# A nanobody against a Parcubacteria antitoxin domain

The target was an antitoxin Xre/MbcA/ParS-like toxin-binding domain-containing protein from the unclassified Parcubacteria group.

Target sequence: MCEIEGGPPRSPEQVEFLTRITNCLSGTYNSKGILEWFFRAREELKGKSPADILFANSDWKPENPEPQLILQLAQSLCGPGDST

Starting nanobody, numbered sequentially along the chain: EVQLLESGGGLVQAGDSLRLSCAASGRVVILFPMGWFRQAPGKEREFVAAINPAGDSTYYADSVKGRFTISRDNAKNTVYLQMNSLKPEDTAIYYCAANTRSYRGLSAPPEQYDYWGQGTQVTVSS

All structures and outcomes here were computed, not measured, and real binding may differ.

## 1. S102F

S102F, in CDR3, left predicted binding about unchanged. Serine had only grazed target G6 and R10, whereas phenylalanine packed against target R10 and F55. The pose shifted and the new packing brought no net benefit, so the starting design remained the template.

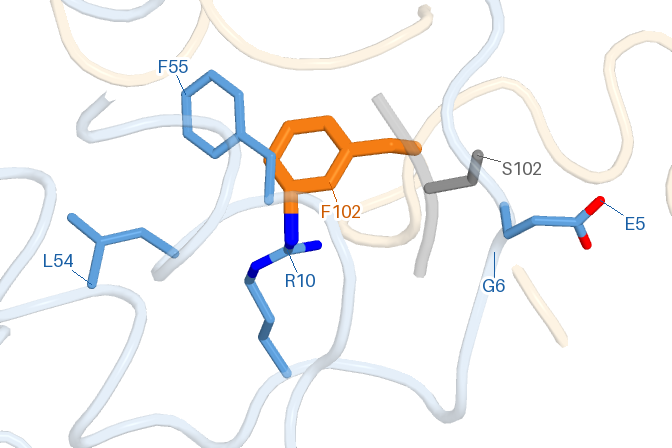
S102F near target G6, R10 and F55, with the old side chain gray, the new one orange and target residues blue. The close-ups each come from a single predicted structure, whose polar contacts are dashed; the text follows the consensus of the predictions, so the two can differ.

## 2. P53K + Y115R

P53K in CDR2 and Y115R in CDR3 together gave a poorer predicted binder. Position 53 traded a light touch on target L35 for packing on F55, while 115 still only brushed target V15. As the pose moved, binder T100 and D114 lost their packing on target R10 and P9. Neither replacement could be blamed individually.

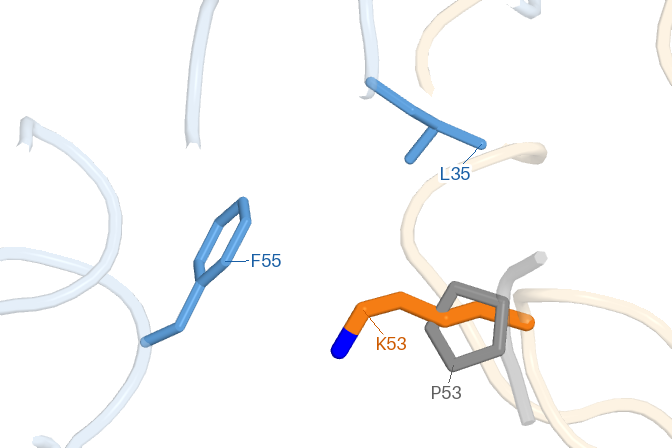
P53K beside target L35 and F55.

## 3. R101K

The CDR3 replacement R101K was predicted to weaken binding. Lysine preserved the positive charge and the packing on target P8 and P9. Arginine's hydrogen bond to the backbone of target G7 disappeared, and one formed from the binder backbone to target R10. Conserving charge was evidently not enough.

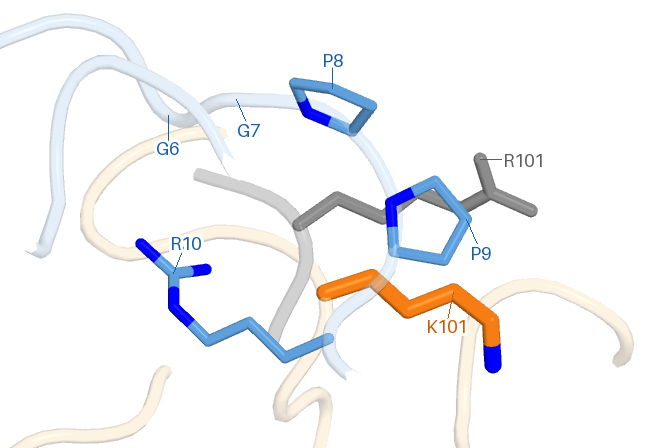
R101K along target G7, P8, P9 and R10.

## 4. R101L

R101L also made a poorer predicted binder. In a shifted pose, leucine packed against target P9, R10, N57 and S58, giving up arginine's contacts with G7 and P8. Its branched, nonpolar side chain may have fitted awkwardly against this target loop.

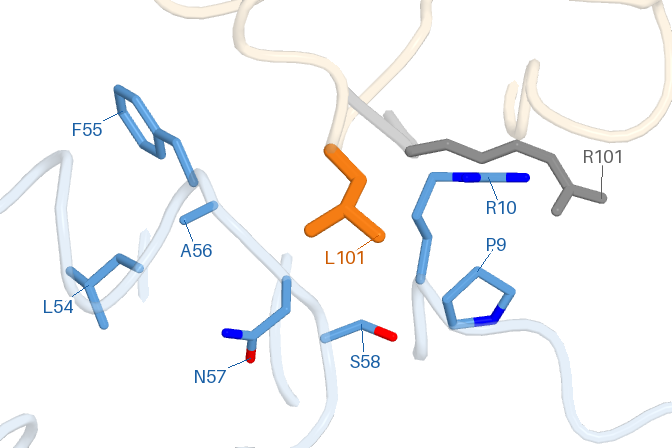
R101L near target P9, R10, N57 and S58.

## 5. F32I + R101G

Combining F32I in CDR1 with R101G was predicted to weaken binding greatly. Phenylalanine had rested on target L18, but isoleucine found no stable contact. Glycine made a backbone-to-backbone hydrogen bond with target G7 but lost the packing on P8 and P9. Lost packing at either position, or a looser CDR3, could have been responsible.

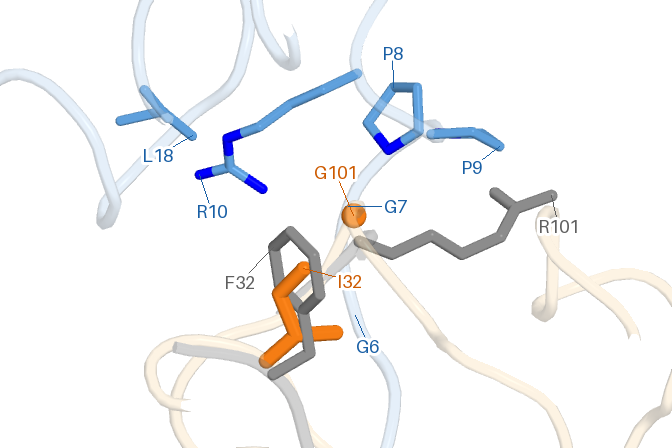
F32I + R101G with target L18 and the loop from G6 to R10.

## 6. I30F

With I30F in CDR1, the candidate was a much poorer predicted binder. Isoleucine had packed on target S31 and I34, and phenylalanine kept both while also reaching T22 and L35. CDR3 gained contacts too. The ring may have been too bulky for this helical surface: touching more residues did not mean fitting better.

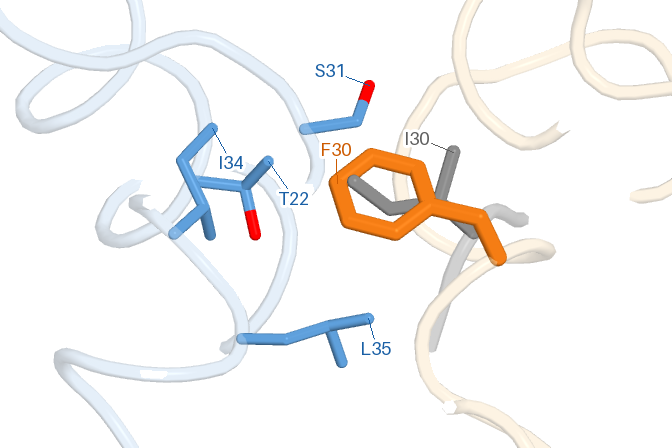
I30F among target T22, S31, I34 and L35.

## 7. L31S

L31S, also in CDR1, was predicted to weaken binding severely. Leucine had sat against a hydrophobic patch formed by target L18, F38 and F55. With serine, the complex could not be placed reliably, so its contacts could not be read. A small polar residue probably removed a central anchor.

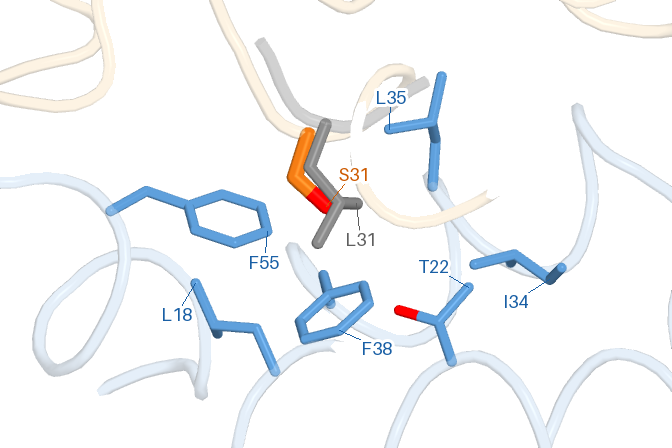
L31S at the patch around target L18, F38 and F55.

## 8. I30V

Shortening the side chain with I30V gave a poorer predicted binder. Valine still met target S31 but no longer packed on I34, and new contacts by binder L31 and P53 did not compensate. Since phenylalanine had also done poorly, this site seemed to prefer isoleucine's particular size and shape.

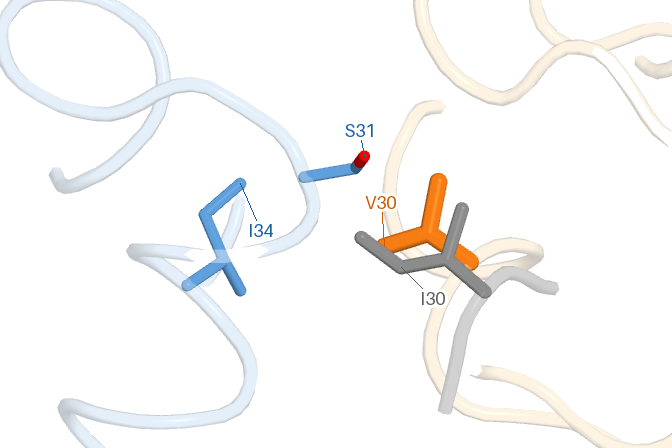
I30V beside target S31 and I34.

## 9. I30A + S102A

The pair I30A + S102A was predicted to weaken binding substantially. A30 lost target I34 and only skimmed S31 and L35. A102 packed on target G6, while binder D114 lost target P9. The result agreed with a need for reach at position 30, although the two effects were not separated.

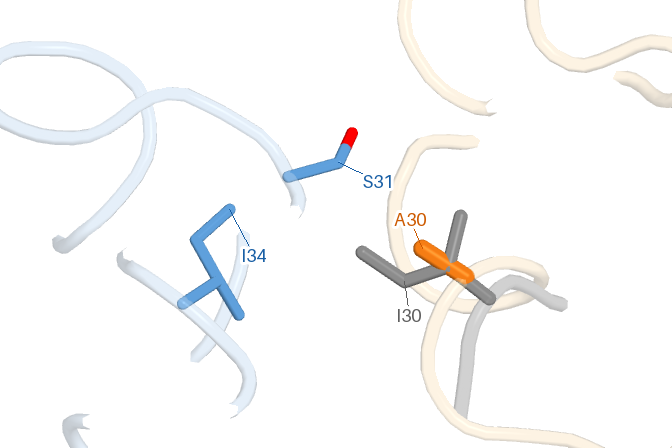
I30A beside target S31 and I34.

## 10. T100Q + L106F

T100Q + L106F, both in CDR3, produced a poorer predicted binder. Glutamine retained threonine's packing and hydrogen bonds with target R10. Position 106 stayed peripheral, brushing target I4 instead of E5. These contacts did not explain the decline.

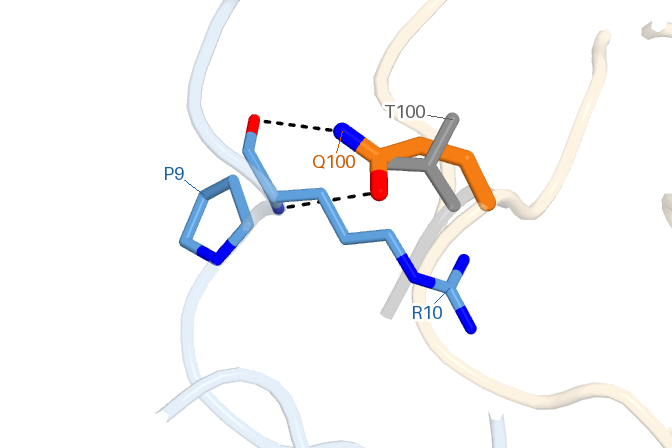
T100Q next to target P9 and R10.

## 11. R104S

R104S, in CDR3, was predicted to strengthen binding, and this candidate became the template. Neither arginine nor serine made a lasting contact with the target, so the contacts offered no explanation. An indirect effect on loop shape or charge was possible.

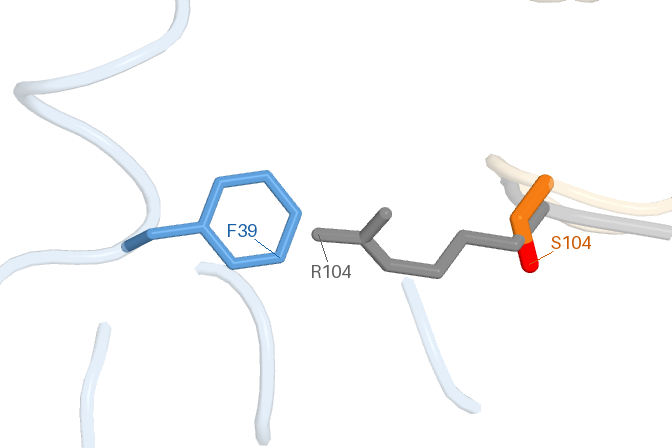
R104S with target F39.

## 12. R101A

On the new template, R101A made little difference to predicted binding and was not retained. Arginine had hydrogen-bonded with target G7 and R10 and packed on P8 and P9, while alanine only grazed these residues and E5. Arginine's interactions thus appeared dispensable here, so the lost G7 bond was a doubtful explanation for the lysine and leucine results.

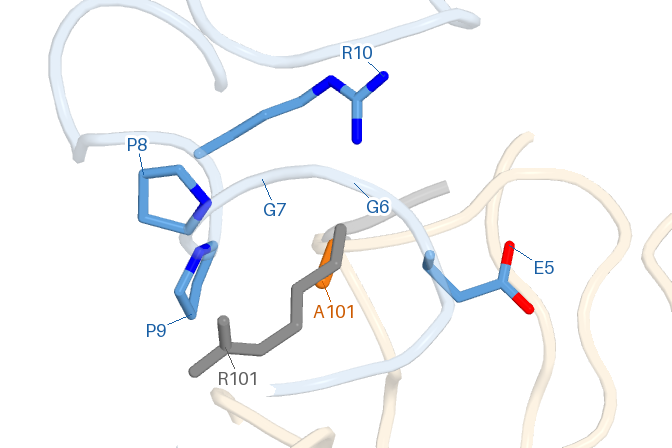
R101A along the target loop from E5 to R10.

## 13. R101A + S102F

Together, R101A + S102F yielded a better predicted binder, which became the template. A101 again touched the target only lightly. Where serine had packed on target E5 in this background, F102 packed on R10, L18 and F55. Binder P53 gained target L35, while binder L31 lost target L18, and binder R27 and N74 lost their hydrogen bonds to target S31.

Each replacement had been neutral alone, though S102F was tested before R104S. Alanine plausibly left room for the ring to settle onto the hydrophobic patch.

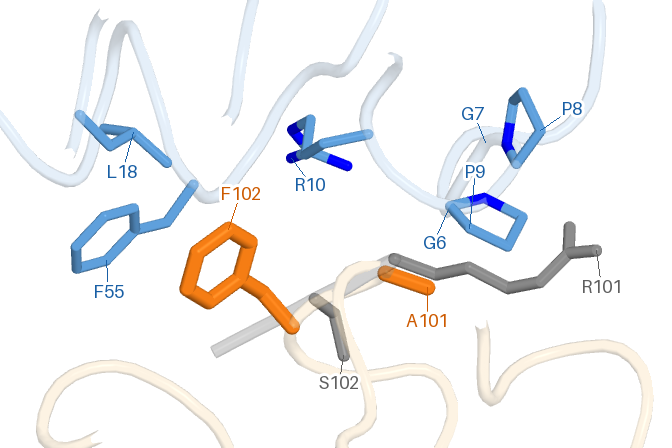
R101A + S102F with target G7, P8, P9, R10, L18 and F55.

## 14. G105R + D114G

G105R + D114G, both in CDR3, was predicted to strengthen binding, and both replacements entered the template. Position 105 had no consistent target contact before or after, and glycine gave up aspartate's packing on target P9. Binder Y103 gained packing on target I4, while T100 lost a hydrogen bond to target R10. The loop may have settled differently, but neither replacement could be credited alone.

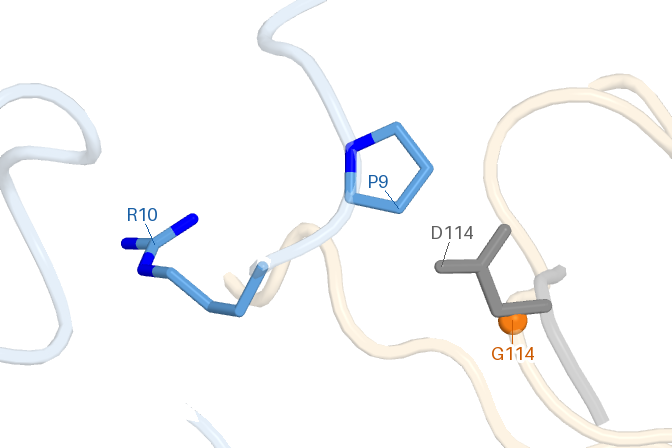
D114G near target P9 and R10.

## 15. T100G + Y103R

The candidate carrying T100G + Y103R in CDR3 was a far poorer predicted binder. Glycine kept the backbone pairing with target R10 but lost threonine's packing on P9. Arginine lost tyrosine's packing on target I4 and only skirted G6, F55 and A56. Both replacements removed nonpolar contact, which may have accounted for the drop.

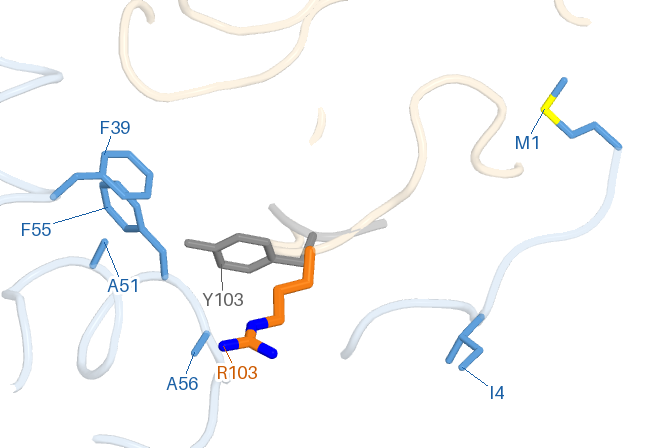
Y103R near target I4, F55 and A56.

## 16. T100G + Y115P

T100G + Y115P was predicted to weaken binding sharply. Again G100 held the backbone bond to target R10 without packing on P9. Proline lost the contact that tyrosine had made with target V15. Glycine's flexibility and proline's rigidity could each have disturbed CDR3. T100G was a suspect in both this candidate and the previous one, but was never tested alone.

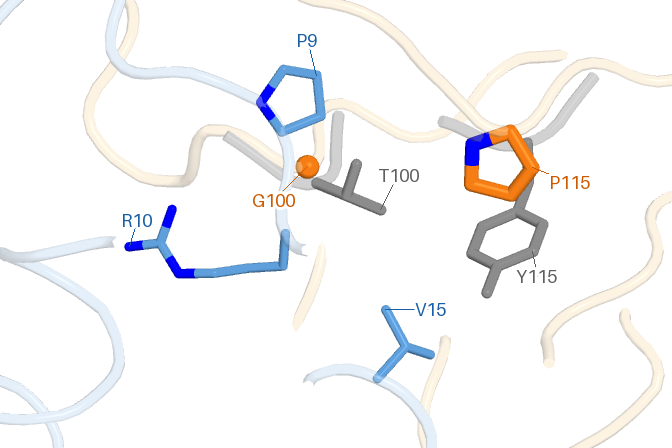
T100G + Y115P with target P9, R10 and V15.

## 17. I30R + R105K

Introducing I30R + R105K made a much poorer predicted binder. R30 hydrogen-bonded to target S31 but abandoned isoleucine's packing on S31 and I34. K105 merely brushed target E3, where arginine had made no stable contact. Given the earlier results at position 30, lost hydrophobic fit was the likelier cause.

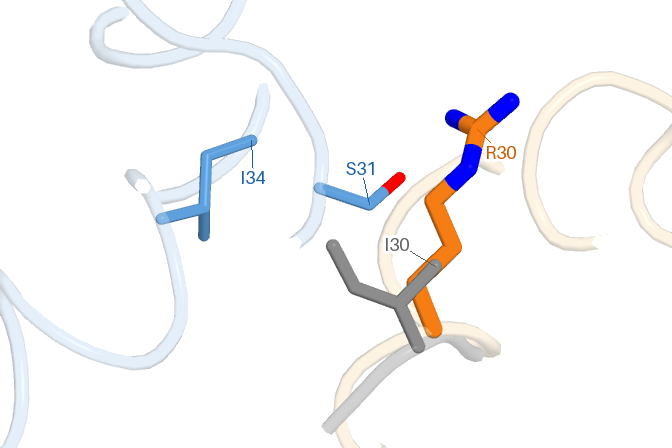
I30R beside target S31 and I34.

## 18. A101R

Restoring arginine with A101R was predicted to weaken binding. Unlike the lightly touching alanine, it hydrogen-bonded to the backbone of target G6 and G7 and packed on G7 and P9. It also brought its positive charge close to target R10. With F102 now alongside, repulsion or crowding may have outweighed the added bonds.

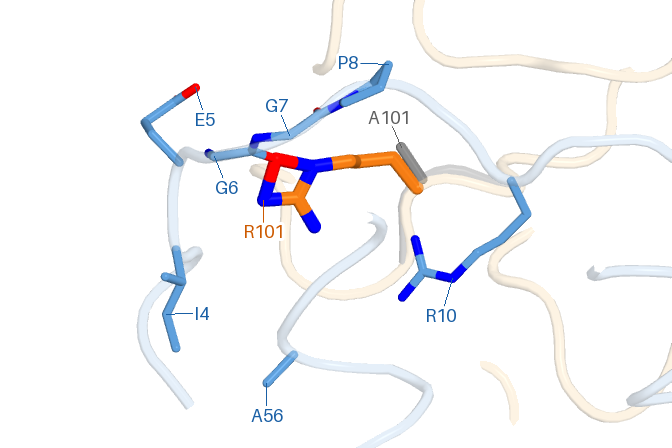
A101R near target G6, G7, P8 and R10.

## 19. F102Y + Y103F

Exchanging the aromatics with F102Y + Y103F gave a poorer predicted binder. Y102 kept target F55 and gained A56 and a backbone bond with G7, but lost packing on R10 and L18. F103 lost target I4. A hydroxyl at 102 may have suited the hydrophobic patch poorly, although the replacement at 103 could also have contributed.

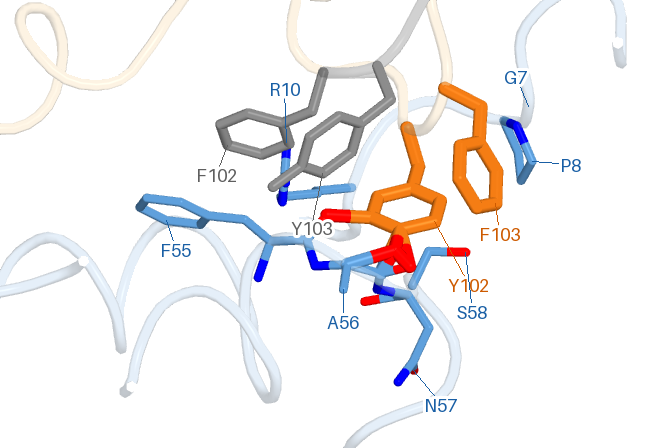
F102Y + Y103F near target G7, R10, F55 and A56, with the old binder laid onto the new pose.

## What the predictions favor

The best design was candidate 14, carrying R101A + S102F + R104S + G105R + D114G. It was a far better predicted binder than the start, with a confidently modelled interface.

Final sequence: EVQLLESGGGLVQAGDSLRLSCAASGRVVILFPMGWFRQAPGKEREFVAAINPAGDSTYYADSVKGRFTISRDNAKNTVYLQMNSLKPEDTAIYYCAANTAFYSRLSAPPEQYGYWGQGTQVTVSS

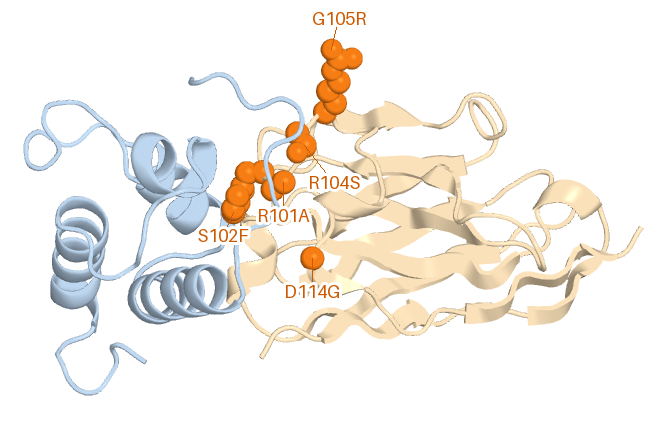
The final complex, with the target pale blue, the binder pale orange and side chains that differ from the start as orange spheres.

The predictions favored close hydrophobic packing by CDR1: V28 on target L18 and T19, isoleucine at 30 on target S31 and I34, and leucine at 31 on target F38 and F55. Binder P53 and framework N74 flanked these contacts, at target L35 and S31 respectively.

In CDR3, they favored a small alanine at 101 beside a phenylalanine at 102 that reached target R10, L18 and F55. Binder T100 packed on target P9 and paired its backbone with R10, while tyrosines at 103 and 115 covered target I4 and V15. S104 and the R105 and G114 pair helped without stable contacts of their own.

The changes to avoid were a larger, smaller or charged residue at 30, a small polar one at 31, and arginine at 101 once F102 was present. Glycine at 100 and replacements of the aromatics also fared poorly, though only in combinations. Overall, the predictions favored well-fitted nonpolar side chains over additional hydrogen bonds.